Fitting an antibody to a mixed surface on YhbS

How can an antibody grip a surface that mixes charged and oily side chains across helices, strands and loops? Covering nonpolar atoms is favorable, but polar groups that lose their water need new partners. The surface here belongs to YhbS, a predicted N-acetyltransferase from Eubacteriales. All structures and binding effects below are model predictions, not laboratory findings.

Target: MTVISGLSTVIRKHDKEKQMVTIKEERVSAAEYIDFLKRTDLGSQYPKERFEQRIEKLVRNVSISLIARNGEGLIVGALFGLTDFCYWLYITDLGVDRNYERQGIATRLMKTAHEIAGGEKDIAVYLIANEDAVPFYEKIGMKKANDVMQYNHIEWTEWTVE

Starting antibody Fv: VH: EVQLVESGGGLVQPGGSLRLSCAASGFDFEYNAMSWVRQAPGKGLEWVSLIYSEGVTNYADSVKGRFIISRDNSKNTLYLQMNSLRAEDTAVYYCARLRPPRQFDVWGQGTTVTVSS VL: DIQLTQSPSFLSASVGDRVTITCRASQGNSNPSAWYQQKPGKAPKLLIYGASSLESGVPSRFSGSGSGTEFKLTISSLQPEDFATYYCQQALSPSSLTFGQGTRLEIK

A model of the two together, with the target as the first chain:
């Protein structure tokens, strides 16, 4: 998952209360999350096959679910993670609405997920980054790992949620 | 020594508001998640709300939309703003520090809130 | 939401007895569990964290075990100061933290 530059982002200023972002620990419905995916660079993260059914399982089963909402209650940021609460945290999803980029939301989500899982002294954090997002993760202190092994022979149909 | 001291409890009418404070000492408050847990007279423990170091919050369904947890790291103080109070909010309110991940290792002695018409 | 049910709700036992309190979750999950002791008029005290780890300063007669849907607190040799109410707790990700309803332990 990546956070894309917000240089082209235009924020409507007529309702400052509507732009206020609050981050909470909460579950979301598949429908609400799918709508969010369409407004992020995560829209191509998941394959077409059984997409809605699999998102329903995803949002129910993740260990960590952090949601950023604007003043109107719209999801504008999300982090999902899997953790054993003692050694490992794997970030499955990290996304920010294109209109809310460069406000520190992704960094707050990452730091809070680490705290929930067990803190920096005890928990190793792993994720798979899109190449465009690597500079963001390096800026917050992550580094590429040389000894991670992958077994992924799944034939996925690439598409973008619309 | 690690201490949490709650204050701000009292008697309030239904529909009223009250603000609780919890003064923390003996640890690095800004790096610790904090929580409120309540106990109605003669009843068990009920989690109310928590706030993480970065200001991310979570609430029990029973208080969502009525209570606001906050922290002031410069004063080492946790707050609970309670609005639209109901008789069922009557309880001793404990301030607690979270041991990651979300277990409560330090507790204050509590402050009593009574909501009565 | 996950419900935590403790059994028994009330227990009377003699000094020296082995006592076991059970906490059952309505659904299995990987969230860590904890046990708390509360004496009348006092704040709760953490005994066991992470299902089986003993909090500092807690006597070794206390132990925790279990995973999934069932967790146990065991007192291997009951002492007079162990008269209290005991609560299990599970940190539910991400919606809420839940306590069991409590088990009141009295010494015969």
């Amino acid at each position: 998952m990546t956070v894309i530059s917000g240089l082209s982002t235009v924020i409507r200023k007529h309702d400052k209360e509507k732009q206020m972002v609050t981050i909470k620990e909460e579950r979301v419905s598949a429908a609400e999350y799918i709508d969010f995916l369409k407004r992020t660079d995560l829209g191509s993260q998941y394959p077409k096959e059984r997409f809605e059914q699999r998102i329903e399982k995803l949002v129910r089963n993740v260990s960590i679910s952090l949601i950023a909402r604007n003043g109107e209650g719209l999801i504008v940021g999300a982090l999902f993670g899997l953790t054993d609460f003692c050694y490992w945290l794997y970030i499955t999803d990290l996304g920010v609405d294109r209109n809310y980029e460069r406000q520190g939301i992704a960094t707050r989500l990452m730091k809070t997920a680490h705290e929930i899982a067990g803190g920096e002294k005890d928990i190793a954090v792993y994720l798979i980054a899109n190449e465009d997002a690597v500079p963001f993760y390096e800026k917050i202190g992550m580094k590429k790992a040389n000894d991670v092994m992958q077994y992924n022979h799944i034939e996925w149909t690439e598409w973008t949620v619309e | 020594e690690v201490q949490l001291v709650e204050s701000g409890g009292g008697l309030v009418q239904p529909g009223g508001s009250l603000r609780l404070s919890c003064a923390a000492s003996g640890f690095d408050f800004e790096y610790n998640a904090m929580s409120w847990v309540r106990q109605a007279p003669g009843k068990g423990l009920e989690w109310v709300s928590l706030i993480y170091s970065e200001g991310v919050t979570n609430y029990a369904d029973s208080v969502k939309g009525r209570f606001i947890i906050s922290r002031d790291n410069s004063k080492n103080t946790l707050y609970l703003q309670m609005n639209s109070l109901r008789a069922e909010d009557t309880a001793v309110y404990y301030c607690a520090r979270l041991r990651p991940p979300r277990q409560f290792d330090v507790w204050g002695q509590g402050t009593t809130v009574t909501v009565s018409s | 939401d996950i419900q935590l049910t403790q059994s028994p709700s009330f227990l009377s036992a003699s000094v020296g007895d082995r006592v076991t309190i059970t906490c059952r979750a309505s659904q299995g999950n990987s969230n860590p569990s904890a046990w708390y002791q509360q004496k009348p008029g006092k704040a709760p005290k953490l005994l066991i964290y992470g299902a089986s780890s003993l909090e500092s300063g807690v006597p070794s007669r206390f132990s925790g075990s279990g995973s999934g849907t069932e967790f146990k607190l065991t007192i291997s040799s009951l002492q007079p100061e162990d008269f209290a109410t005991y609560y299990c707790q599970q940190a539910l990700s991400p919606s809420s933290l839940t306590f069991g309803q409590g088990t009141r332990l009295e010494i015969k």

HC and LC mark the antibody's heavy and light chains, and residues without either label belong to the target. Numbering runs sequentially along each chain. Each mutant is compared with the parent, the best design so far.

What happens with proline in place of HC Arg102, phenylalanine in place of LC Pro32 and threonine in place of LC Pro94? The starting antibody has no reliable docked position, so the old residues have no assignable contacts.

Result: The modelled interaction gets weaker, and the parent stays. The mutant also fails to settle, leaving no contacts to explain the decline.

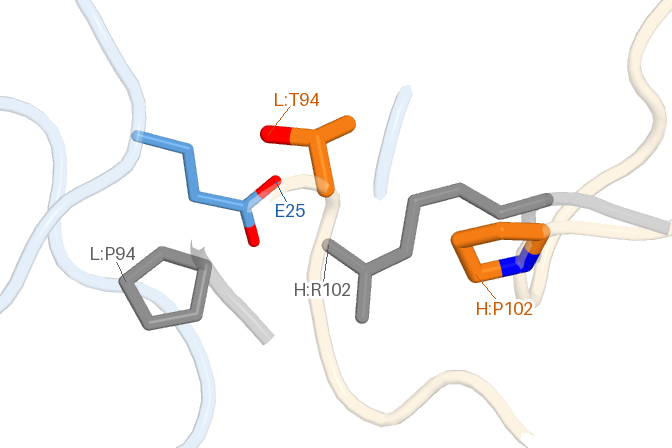
Threonine in place of LC Pro94 and proline in place of HC Arg102 near Glu25, with old side chains gray, new ones orange and the target blue. Only one of the repeated predictions is pictured each time, with dashes for its possible hydrogen bonds; the description keeps to bonds found in a majority of the models.

What about valine in place of both HC Leu50 and LC Pro94, whose contacts are likewise undefined?

Result: The modelled interaction gets stronger, and both replacements carry forward. A defined complex appears, with LC Val94 in CDR-L3 resting against Glu25, Glu26, Arg27 and Ser65. HC Val50 makes no lasting contact, so the likelier contributor is LC Val94, whose compact side chain can cover the carbon portions of these polar residues.

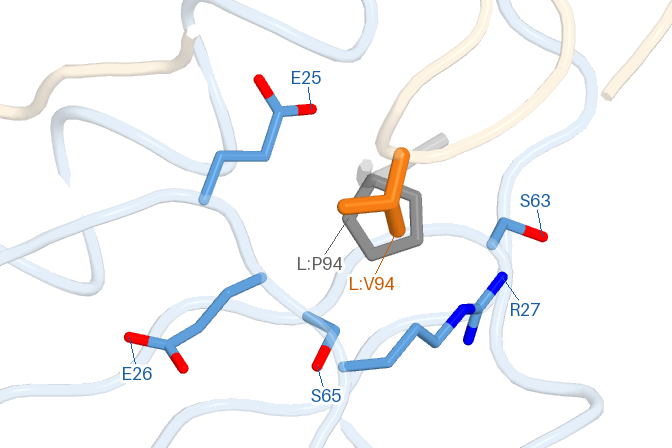
Valine in place of LC Pro94, with Glu25, Glu26, Arg27 and Ser65.

How does CDR-H2 respond to phenylalanine in place of HC Tyr52 and lysine in place of HC Glu54? The tyrosine hydrogen-bonds to Glu25 and lies against Thr112, Glu115 and Ile116. The glutamate leans on Arg108 and Lys111, with a backbone hydrogen bond to Arg108.

Result: The modelled interaction gets much weaker, and the parent stands. No dependable binding arrangement remains. Phenylalanine lacks the hydroxyl for Glu25, and lysine brings positive charge beside two positive residues; either could be responsible.

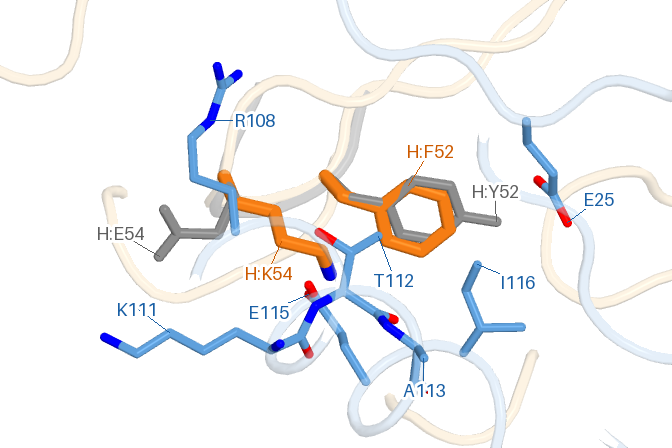
Phenylalanine in place of HC Tyr52 and lysine in place of HC Glu54, with Glu25, Arg108, Lys111 and Glu115.

What does tyrosine do in place of both HC Ser53 and HC Gly55? The serine hydrogen-bonds to Glu115 through backbone and side chain, while the glycine grazes Ile23 and Arg108.

Result: The parent is kept, as the modelled interaction gets weaker. The docking becomes uncertain, perhaps because two large rings crowd a turn lying close to the target's helix.

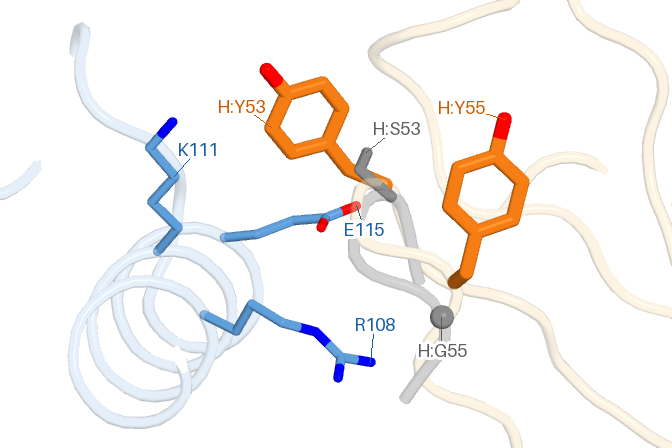
Tyrosine in place of HC Ser53 and HC Gly55, with Arg108, Lys111 and Glu115.

What follows from alanine in place of HC Thr57 and isoleucine in place of LC Val94? The threonine's backbone hydrogen-bonds to those of Ile23 and Glu25. The valine contacts Glu25 through Arg27, plus Ser65.

Result: The modelled interaction gets far weaker, with no settled complex, and neither replacement is kept. Alanine favors an extended backbone less than threonine does, which may loosen the strand pairing. Isoleucine may also overfill the valine's space.

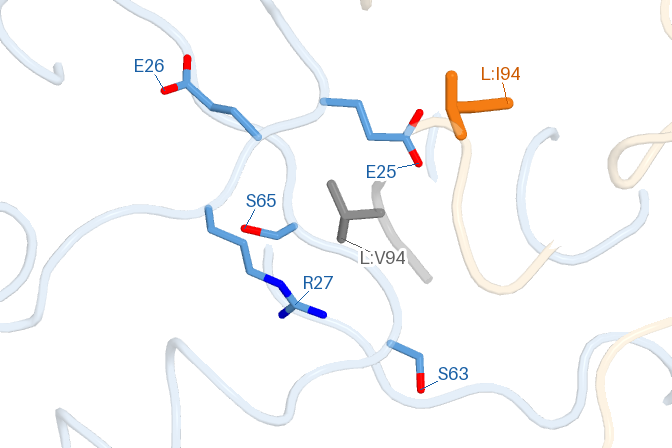
Isoleucine in place of LC Val94, with Glu25, Glu26, Arg27 and Ser65.

How does a mutant fare with threonine in place of HC Ser53, leucine in place of HC Glu54 and tyrosine in place of HC Asp105? The serine bonds to Glu115, the glutamate meets Arg108 and Lys111, and the aspartate has no regular target partner.

Result: This becomes the parent, since the modelled interaction gets stronger. HC Thr53 keeps both hydrogen bonds and adds packing on Glu115, plausibly through its extra methyl. HC Leu54 preserves the glutamate's contacts, suggesting that the carbon stems of Arg108 and Lys111 accept an uncharged neighbor. HC Tyr105 stays clear of the target. Elsewhere, LC Asn31 reaches Phe85 and HC Ala33 loses a backbone hydrogen bond to Glu115. No single replacement can be credited.

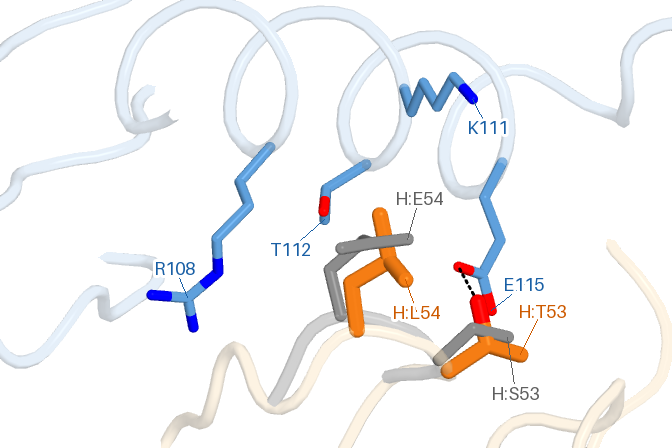
Threonine in place of HC Ser53 and leucine in place of HC Glu54, with Arg108, Lys111 and Glu115.

What comes of tyrosine in place of HC Arg102 and phenylalanine in place of LC Pro32? The arginine, in CDR-H3, forms a salt bridge with Glu25. The proline, in CDR-L1, sits against Phe85.

Result: The modelled interaction gets much weaker, so the parent remains. The mutant cannot be placed reliably. A likely cause is that tyrosine cannot offset the charge of Glu25.

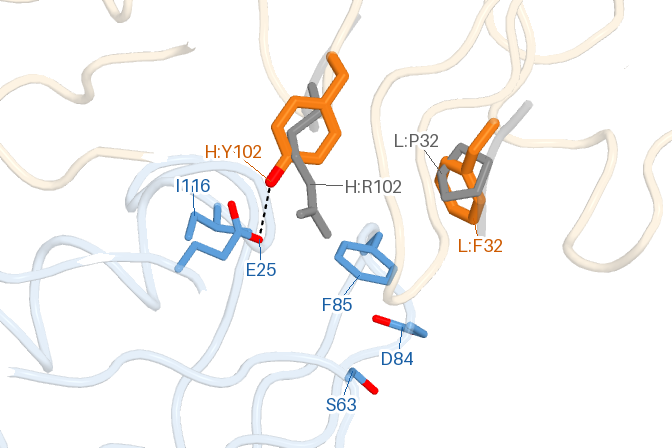
Tyrosine in place of HC Arg102 and phenylalanine in place of LC Pro32, with Glu25 and Phe85.

What about leucine in place of both HC Val50 and HC Phe104, isoleucine in place of LC Asn31 and phenylalanine in place of LC Pro32? Both LC residues touch Phe85, HC Val50 brushes Glu25, and HC Phe104 has no stable contact.

Result: The modelled interaction gets stronger, and all four are kept. LC Phe32 meets Phe85, a plausible aromatic pairing, while LC Ile31 loses touch. The restored HC Leu50 still only brushes Glu25, and HC Leu104 remains apart. Since LC Phe32 is tolerated here, the previous loss probably comes from removing HC Arg102.

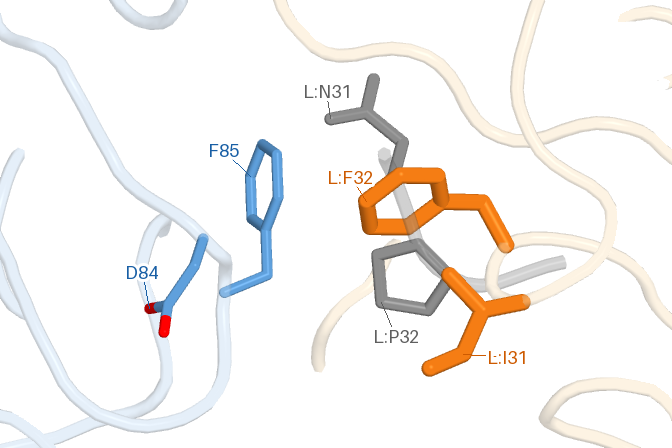
Isoleucine in place of LC Asn31 and phenylalanine in place of LC Pro32, with Asp84 and Phe85.

What is the effect of threonine in place of HC Val56, tryptophan in place of HC Thr57 and isoleucine in place of LC Phe32? The valine nestles against Ile23, Lys24 and Thr112, HC Thr57 pairs with the target's strand, and the phenylalanine contacts Phe85.

Result: All three are dropped, because the modelled interaction gets far weaker. The docking is no longer trustworthy. A hydroxyl in a largely nonpolar contact, disturbed strand pairing and the lost ring are all possible causes.

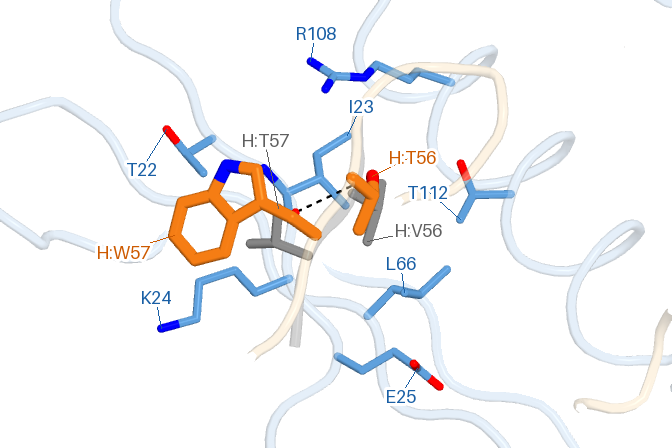
Threonine in place of HC Val56 and tryptophan in place of HC Thr57, with Ile23, Lys24, Glu25 and Thr112.

What happens with glycine in place of HC Ala33, proline in place of HC Arg102 and threonine in place of LC Val94? The alanine skims Glu115, the arginine pairs with Glu25, and the valine covers Glu25 through Arg27 and Ser65.

Result: Again the modelled interaction gets much weaker, and the parent holds. No clear complex forms. Proline removes the salt bridge and threonine puts a hydroxyl where a methyl was, so both probably undermine the grip around Glu25.

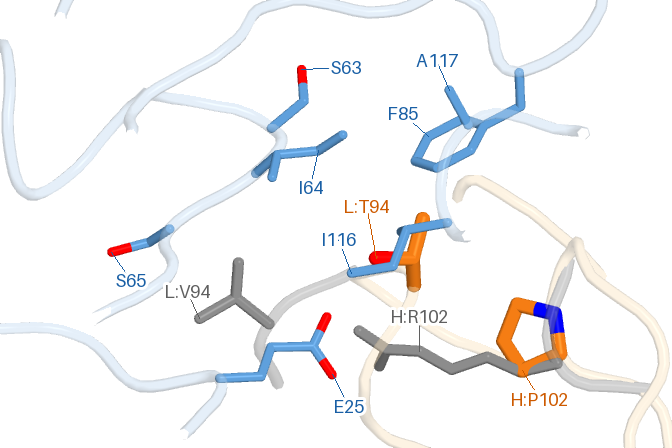
Threonine in place of LC Val94 and proline in place of HC Arg102, with Glu25 and Ser65.

How about tryptophan in place of HC Leu54 and lysine in place of LC Ser93? The leucine rests on Lys111 and bonds through its backbone to Arg108. The serine has no consistent contact.

Result: The modelled interaction gets far weaker, and this mutant is set aside. Its position is unresolved. Tryptophan may be too bulky against the helix, though the long, charged lysine could also interfere.

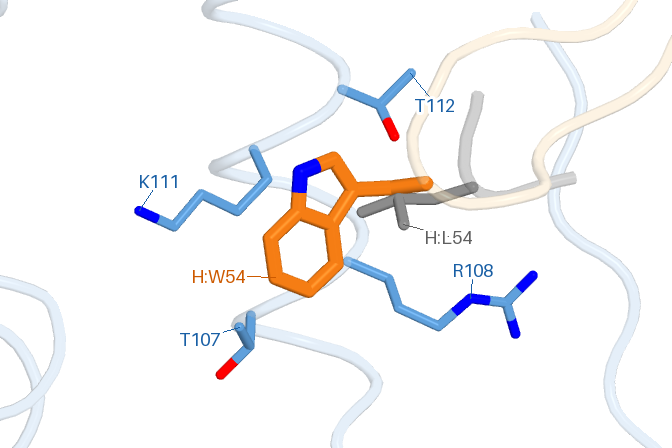
Tryptophan in place of HC Leu54, with Arg108, Lys111 and Thr112.

What do glycine in place of LC Ala91 and isoleucine in place of LC Leu97 do? Neither old CDR-L3 residue steadily touches the target.

Result: The modelled interaction gets stronger, giving a new parent. The new residues also stay off the target, but LC Ile31 now meets Phe85 and LC Ser93 meets Ser63, while HC Pro100 leaves Gly118. The benefit may come indirectly, through loop shape.

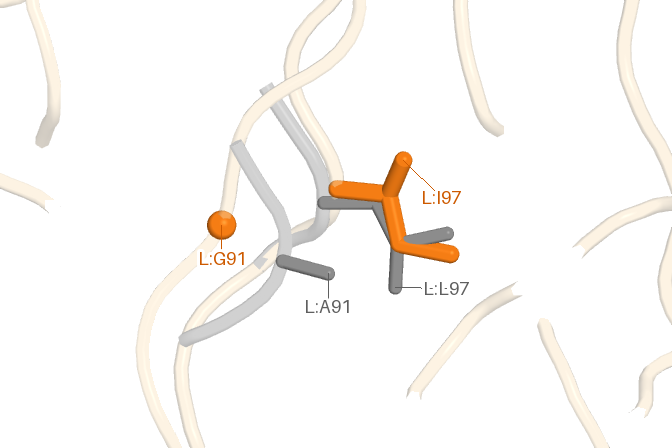
Glycine in place of LC Ala91 and isoleucine in place of LC Leu97.

What about glycine in place of LC Ser93 and alanine in place of LC Ser95? LC Ser93 now hydrogen-bonds to the backbone of Ser63 and lies against Ser63 and Phe85, while LC Ser95 has no firm contact.

Result: The modelled interaction gets weaker, leaving the parent in place. LC Gly93 only grazes Ser63, and LC Ala95 gains contact with Glu25. That gain apparently cannot repay the lost hydrogen bond and packing.

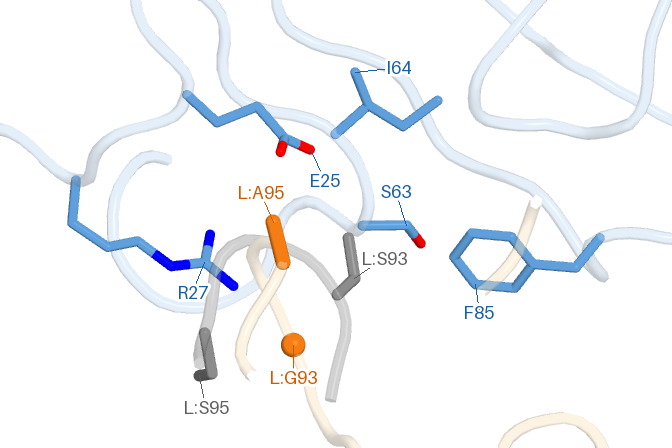
Glycine in place of LC Ser93 and alanine in place of LC Ser95, with Glu25, Ser63 and Phe85.

What follows from aspartate in place of HC Tyr31, alanine in place of LC Ser95 and glycine in place of LC Ser96? None of the old residues keeps contact with the target.

Result: The modelled interaction gets stronger, and all three are retained. The new residues make no lasting contacts either, so the gain is unexplained. Tolerance of LC Ala95 here points to LC Gly93 as the previous mutant's problem.

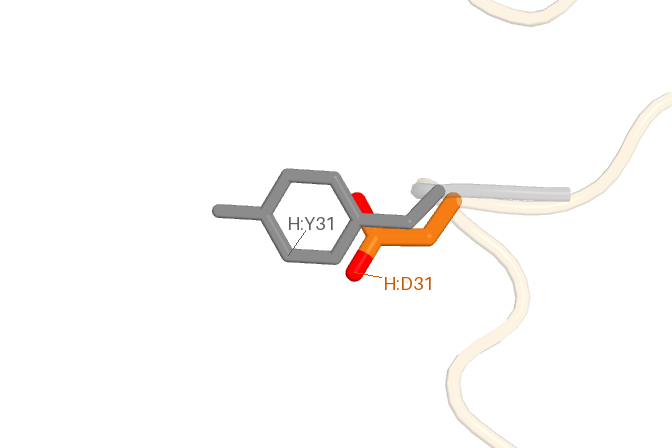
Aspartate in place of HC Tyr31.

This last mutant is the best overall, with a confidently predicted interface and a modelled interaction far stronger than at the start.

Final design: VH: EVQLVESGGGLVQPGGSLRLSCAASGFDFEDNAMSWVRQAPGKGLEWVSLIYTLGVTNYADSVKGRFIISRDNSKNTLYLQMNSLRAEDTAVYYCARLRPPRQLYVWGQGTTVTVSS VL: DIQLTQSPSFLSASVGDRVTITCRASQGNSIFSAWYQQKPGKAPKLLIYGASSLESGVPSRFSGSGSGTEFKLTISSLQPEDFATYYCQQGLSVAGITFGQGTRLEIK

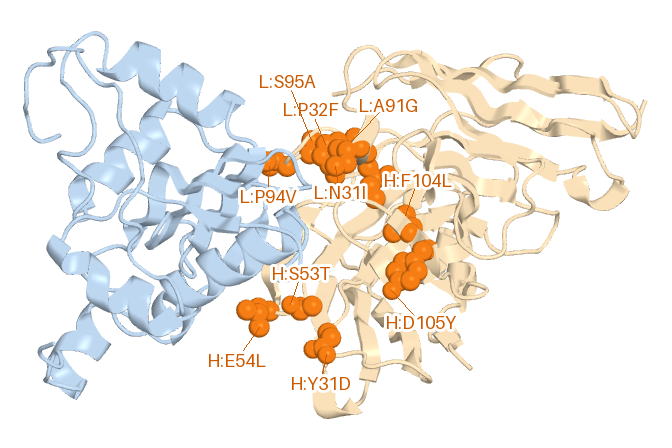
The final complex, with the target pale blue, the antibody pale orange and side chains that differ from the start as orange spheres.

What does this target want from a binder? Because replacements came in groups, individual preferences are inferences. The predictions favor surrounding Glu25 with hydrogen bonds from HC Tyr52 and HC Asn58, a positive charge at HC Arg102 and compact nonpolar packing from LC Val94. Along the target's strand, they favor nonpolar HC Val56 and backbone pairing by HC Thr57. The helix suits a small hydroxyl residue at HC 53 for Glu115, leucine at HC 54 against Lys111, and HC Pro100 against Glu115 and Ile116. Phe85 takes hydrophobic partners at LC 31 and LC 32, and serine fits at LC 93 beside Ser63.

The predictions disfavor removing Glu25's partners, placing lysine beside Arg108 and Lys111, adding large rings at HC 53 through 55 or HC 57, and making LC Val94 larger or more polar.